User: Which surface of the target does this nanobody cover? The target is UPF0235 protein CU100_00970 from Phyllobacterium.

Target sequence: MALWFREELDGIILFVRLTPRSAKDAIKGIKAAESGRYHLQVRVRAVPEDGKANLALVRLLSKWLDVAVRDMTIVSGATSRLKHIKISGDAEELALKLAALAPPET

Starting nanobody: QVQLVESGGGLVQAGGSLRLSCAASGSISNIKATGWYRQAPGKQRELVATIFSSGRIYYADSVKGRFTISRDNAKNTVYLQMNSLKPEDTAVYYCRHLSREGGPLLDYWGQGTQVTVSS

Advisor: It mainly covers a helix near the target's C-terminus, from Glu92 to Leu101, and also reaches the target's Pro104, Met1 and Glu7. Numbering runs sequentially along each chain rather than following an antibody scheme. All structures and binding effects here are computed predictions, not measurements.

User: What does R96W do in the binder's CDR3?

Advisor: The predicted effect is strongly negative. The binder's Arg96 hydrogen-bonds to the backbone of target Ala99. Tryptophan is bulky and cannot match arginine's flexible reach, and no reliable pose emerges.

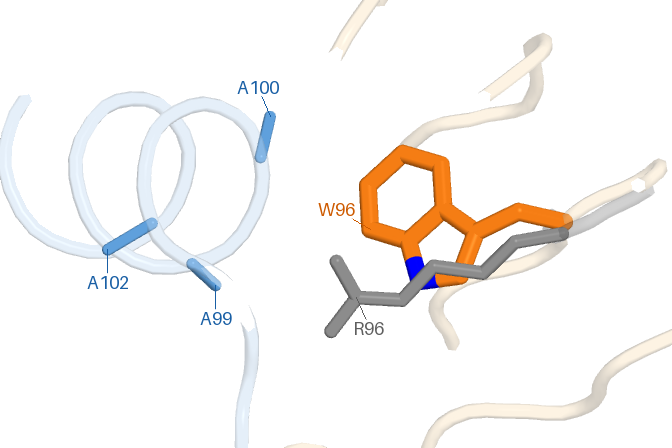
R96W beside target Ala99, Ala100 and Ala102, with the old side chain gray, the new one orange and target residues blue. Dashes in these pictures mark polar contacts in a single prediction; the discussion ignores those that don't recur across predictions.

User: And R96F?

Advisor: It ranks worse than the starting design, again with an uncertain pose. A phenylalanine side chain has no hydrogen-bond donor to offer the target's backbone.

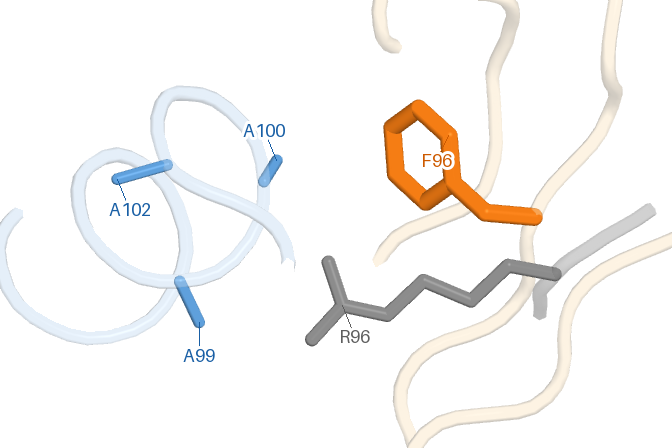
R96F beside target Ala99, Ala100 and Ala102.

User: What about L98N, in the same loop?

Advisor: Computed binding goes down sharply. The binder's Leu98 rests against target Leu96, Ala99 and Ala100, a nonpolar patch that probably suits a polar amide poorly. The candidate cannot be placed with confidence.

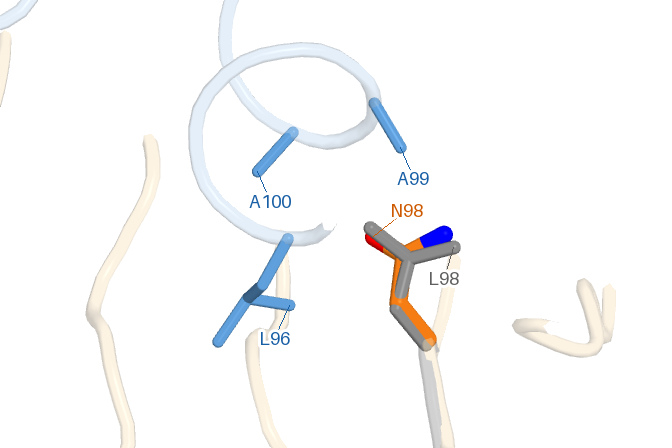
L98N laid onto the earlier design's pose, with target Leu96, Ala99 and Ala100.

User: How does Y58R fare in CDR2?

Advisor: It ranks better and becomes the current lead. Arginine keeps tyrosine's packing against target Leu101 and adds a hydrogen bond to the backbone of target Trp64. Its long stem and polar tip seem to serve both purposes. Elsewhere, binder Lys32 gains a salt bridge with target Glu92.

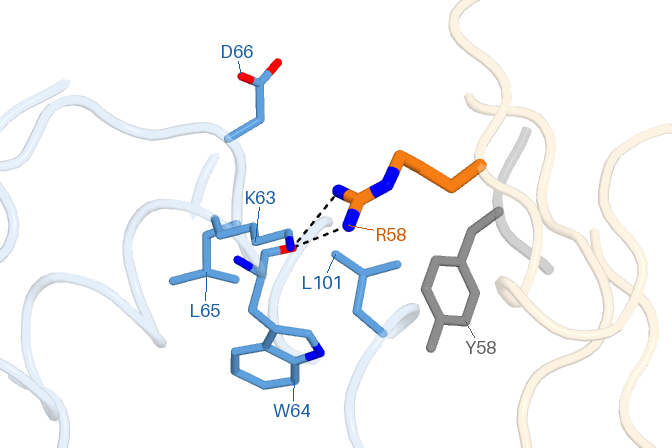
Y58R with target Lys63, Trp64, Leu65, Asp66 and Leu101.

User: With that carried forward, what does F52W do in CDR2?

Advisor: The predicted effect is large and negative. The binder's Phe52 lies against target Leu96, Lys97 and Ala100. Tryptophan yields no dependable pose, perhaps because its double ring needs more room.

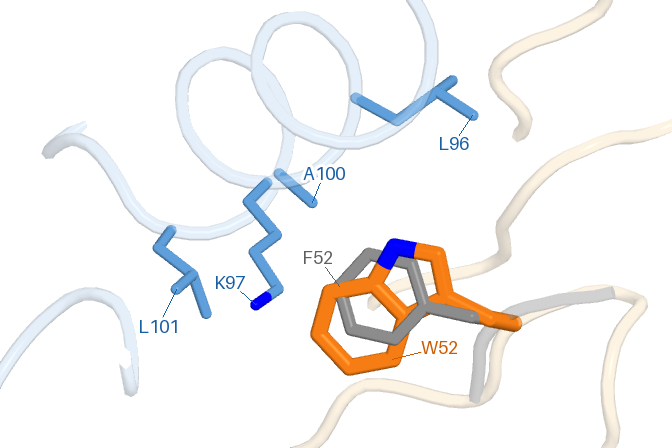
F52W laid onto the earlier design's pose, with target Leu96, Lys97, Ala100 and Leu101.

User: What about K32R/R96K, in CDR1 and CDR3?

Advisor: The pair ranks far worse, and the pose changes. In the current lead, binder Lys32 touches target Glu92 and Leu96, while binder Arg96 bonds to the backbone of target Ala99. Now Arg32 forms salt bridges with target Asp90 and Glu92, and Lys96 meets target Leu9 and Asp10. Keeping both charges does not preserve the arrangement, though neither substitution can be blamed individually.

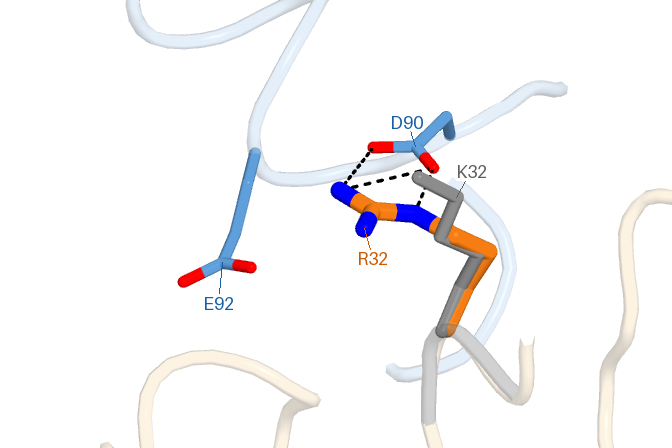
K32R with target Asp90 and Glu92, the old binder laid onto the new pose.

User: How does F52Y compare?

Advisor: Computed binding drops steeply, and the pose is unreliable. The added hydroxyl brings length and polarity, either of which could disturb the ring's fit against target Leu96, Lys97 and Ala100.

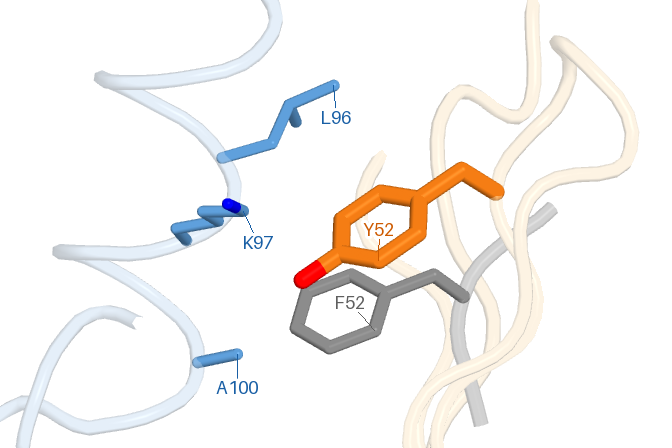
F52Y with target Leu96, Lys97 and Ala100.

User: What happens with A33L/R56W, in CDR1 and CDR2?

Advisor: The predicted effect is positive, and both substitutions enter the current lead. Binder Ala33 has no stable contact, whereas leucine reaches target Leu96. Binder Arg56 pairs with target Glu93 but sits near the like charge of target Lys97; tryptophan gives up the salt bridge and packs against that lysine. Added nonpolar contact and relief of repulsion may both help, but their shares are unknown. Framework contacts shift too: binder Gln44 replaces Tyr37 and Arg45 against target Pro104, and binder Leu47 leaves target Leu101.

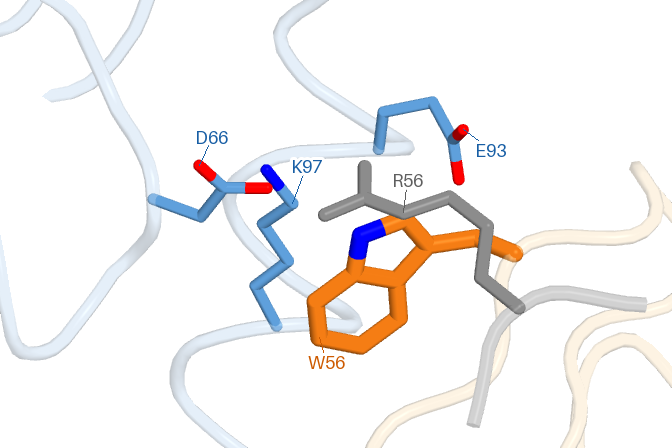
R56W with target Asp66, Glu93 and Lys97.

User: What does R96S do to this design?

Advisor: It ranks much worse. Serine loses the hydrogen bond to target Ala99 and makes no lasting contact. It can donate a hydrogen bond, but is probably too short to deliver one here.

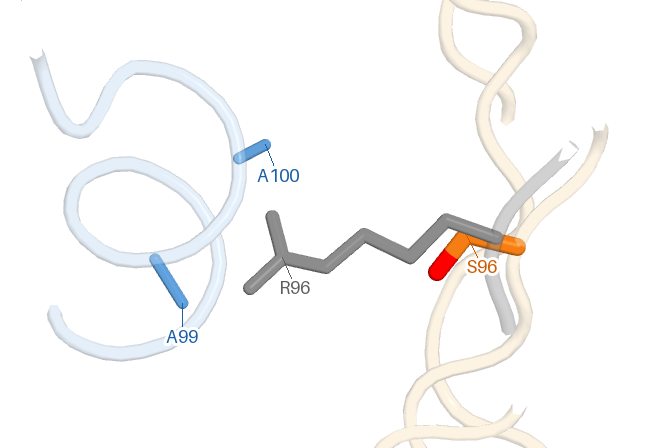
R96S with target Ala99 and Ala100.

User: And T50D/F52W, both in CDR2?

Advisor: Computed binding goes down a long way, with no trustworthy pose. Binder Thr50 only grazes target Ala100, while Phe52 now lies along target Glu93, Leu96 and Lys97. F52W alone is strongly negative in an earlier design, so it could account for this, leaving the aspartate's effect unknown.

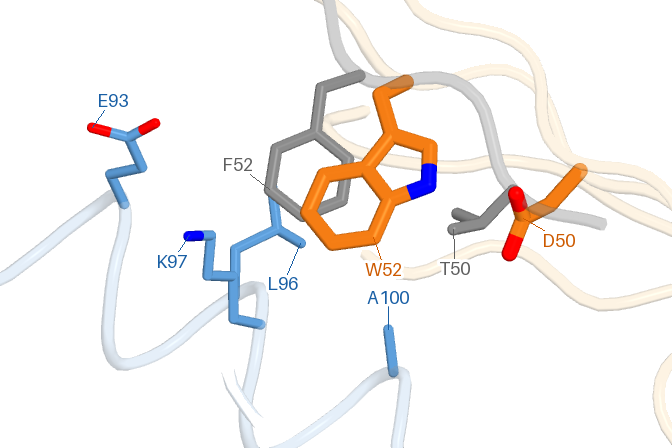
T50D/F52W with target Glu93, Leu96, Lys97 and Ala100.

User: How does L105S fare in CDR3?

Advisor: The predicted effect is negative. Binder Leu105 helps cover target Leu96, which the small, polar serine does not. Binder Arg100 moves against that leucine, but both it and binder Lys32 lose their salt bridges to target Glu92.

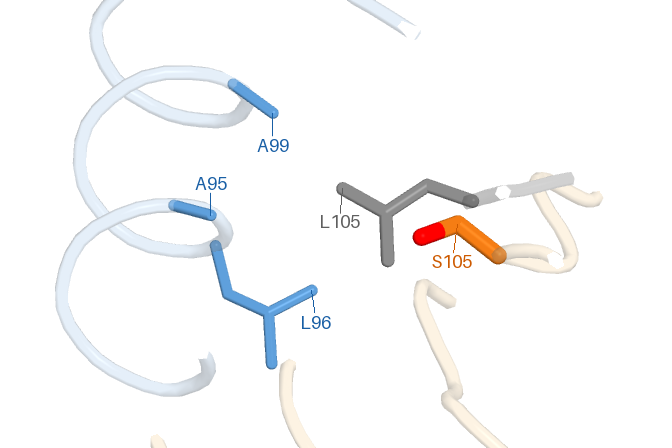
L105S with target Ala95, Leu96 and Ala99.

User: What about R100L, also in CDR3?

Advisor: This candidate ranks worse. The binder's Arg100 forms salt bridges with target Glu7 and Glu92. Leucine still touches Glu92 but cannot pair with either charge, which likely explains the decline. Binder Leu105 also loses contact with target Leu96.

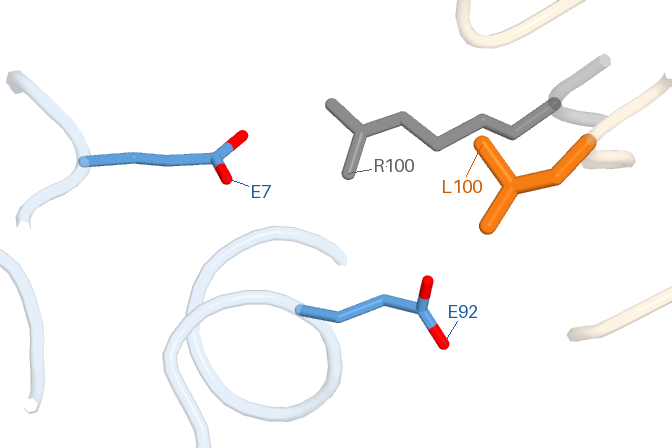
R100L with target Glu7 and Glu92.

User: What does S54T do in CDR2?

Advisor: Computed binding is essentially unchanged, so the current lead keeps serine. Threonine loses the hydrogen bond to target Glu93, and binder Phe52 slips off that glutamate too. These contacts appear to contribute little.

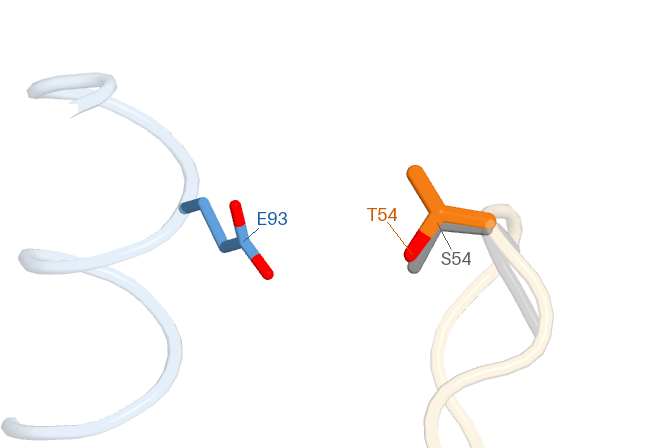
S54T with target Glu93.

User: And F52H?

Advisor: Computed binding goes down. Where phenylalanine contacts target Glu93, Leu96 and Lys97, histidine merely brushes Leu96, and binder Trp56 also loses target Lys97. This ring is smaller, so polarity is a likelier problem than crowding.

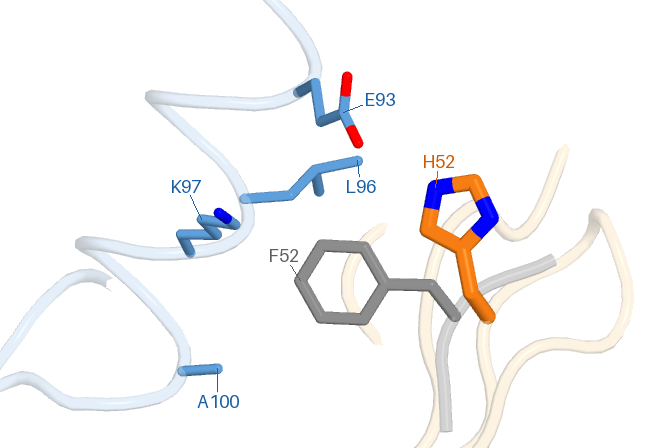
F52H with target Glu93, Leu96, Lys97 and Ala100.

User: How does T50N compare?

Advisor: It ranks worse. Threonine and asparagine both make only glancing contact with target Ala100. Binder Phe52 loses its contact with target Glu93, but that also happens with S54T at no evident cost, so the contacts leave this result unexplained.

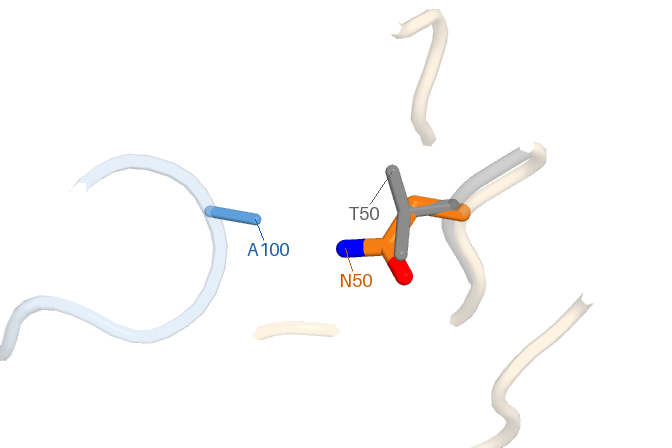
T50N with target Ala100.

User: What happens with L33Y in CDR1?

Advisor: The predicted effect is strongly negative. Tyrosine contacts target Ala100 instead of Leu96, and binder Lys32 loses its salt bridge to target Glu92. New contacts appear, including binder Trp56 with target Asp66 and binder Arg58 with the backbone of target Lys63. The larger side chain seems to push the interface into a less favorable fit.

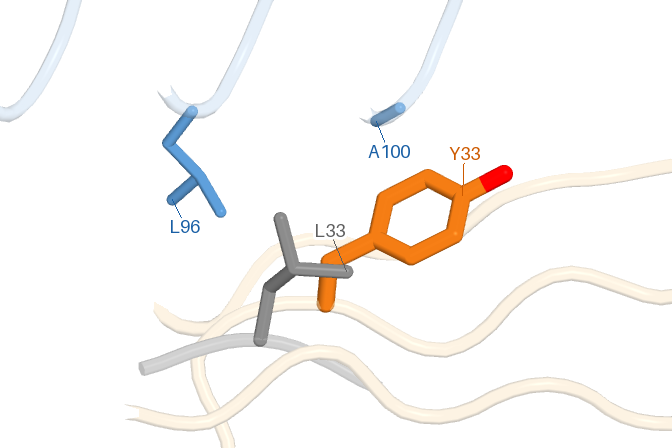
L33Y with target Leu96 and Ala100.

User: And L105Y in CDR3?

Advisor: Computed binding goes up, making this the current lead. Tyrosine keeps leucine's contact with target Leu96, extends to target Met1 and Glu92, and hydrogen-bonds to target Glu7. A ring with a polar tip plausibly suits this border between nonpolar and acidic surface, even though binder Leu98 loses contact with target Leu96.

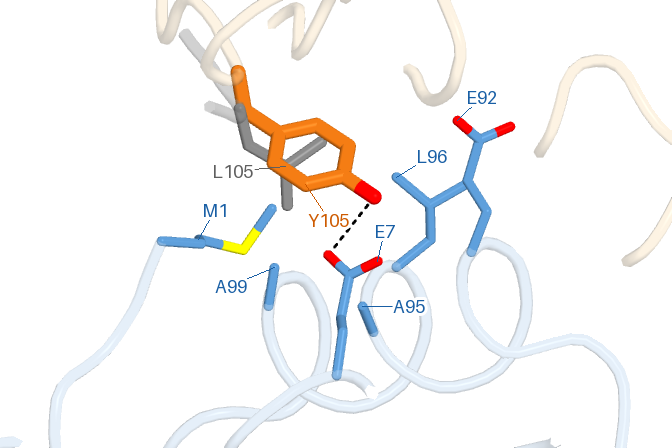
L105Y with target Met1, Glu7, Glu92, Ala95, Leu96 and Ala99.

User: What does F52L do?

Advisor: It ranks better and joins the current lead. Leucine retains target Leu96 and Lys97 while giving up phenylalanine's contacts with Glu93 and Ala100. Binder Leu33 now reaches target Ala99 and Ala100, and binder Trp56 packs against target Asp66, although binder Tyr105 leaves target Glu92. A compact nonpolar side chain may let its neighbors settle closer, which fits the poorer rankings of the larger or more polar tryptophan, tyrosine and histidine.

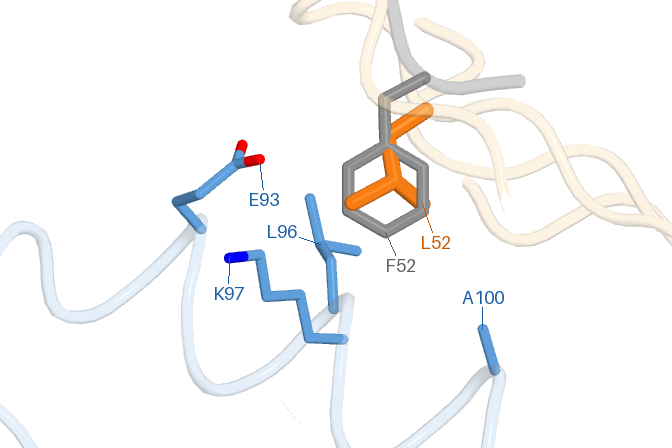
F52L with target Glu93, Leu96, Lys97 and Ala100.

User: What about W56Q/Y105H, in CDR2 and CDR3?

Advisor: Computed binding falls heavily. Binder Trp56 hydrogen-bonds to target Asp66 and lies against Lys97 and Leu101, whereas glutamine only skims Asp66, Glu93 and Lys97. Histidine loses tyrosine's contacts with target Met1 and Glu7 and scarcely reaches Leu96. Binder Leu33 also loses target Leu96 and Ala99. Both edges of the interface appear to loosen, but the effects of the two substitutions cannot be separated.

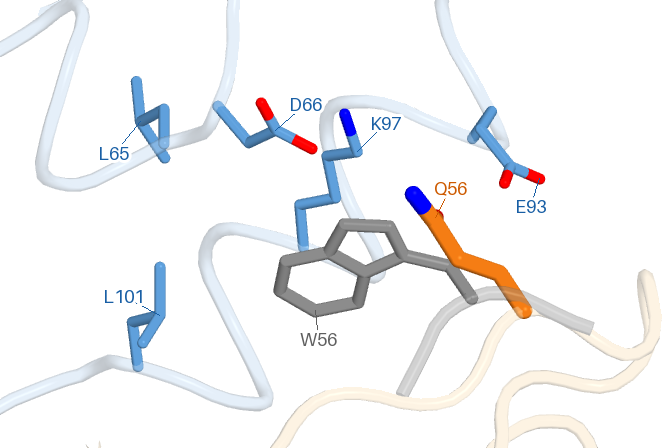
W56Q with target Leu65, Asp66, Glu93, Lys97 and Leu101.

User: Which design ranks best overall?

Advisor: The one carrying A33L/F52L/R56W/Y58R/L105Y. It ranks far better than the start and has a confidently predicted interface, though whether it really binds is unknown.

Final sequence: QVQLVESGGGLVQAGGSLRLSCAASGSISNIKLTGWYRQAPGKQRELVATILSSGWIRYADSVKGRFTISRDNAKNTVYLQMNSLKPEDTAVYYCRHLSREGGPYLDYWGQGTQVTVSS

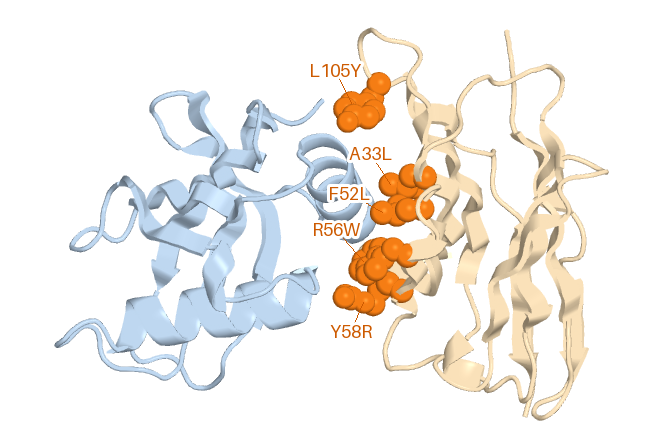
The whole final complex, with the target pale blue, the binder pale orange and side chains that differ from the start as orange spheres.

User: What does this target want from a binder?

Advisor: The predictions favor compact nonpolar side chains over the target's helical patch of Leu96, Ala99 and Ala100, supplied by binder Leu33 and Leu52. Around that patch, they favor long side chains that combine packing with a hydrogen bond: binder Trp56 at target Lys97 and Asp66, Arg58 at target Leu101 and the Trp64 backbone, and Tyr105 at target Leu96, Met1 and Glu7. The benefits of Leu33 and Trp56 over the starting residues are seen only together.

They also favor keeping binder Arg96, which reaches the backbone of target Ala99, and positive charge facing target Glu7 and Glu92, supplied by binder Arg100 and, for Glu92, Lys32. Binder position 54 accepts serine or threonine.

The changes to avoid, by these predictions, are replacing binder Arg96 or neutralizing Arg100, putting larger or more polar rings at binder position 52, and using tyrosine at 33, serine at 105 or asparagine at 50. Asparagine at binder position 98 is also disfavored in the starting design, where leucine covers the nonpolar patch.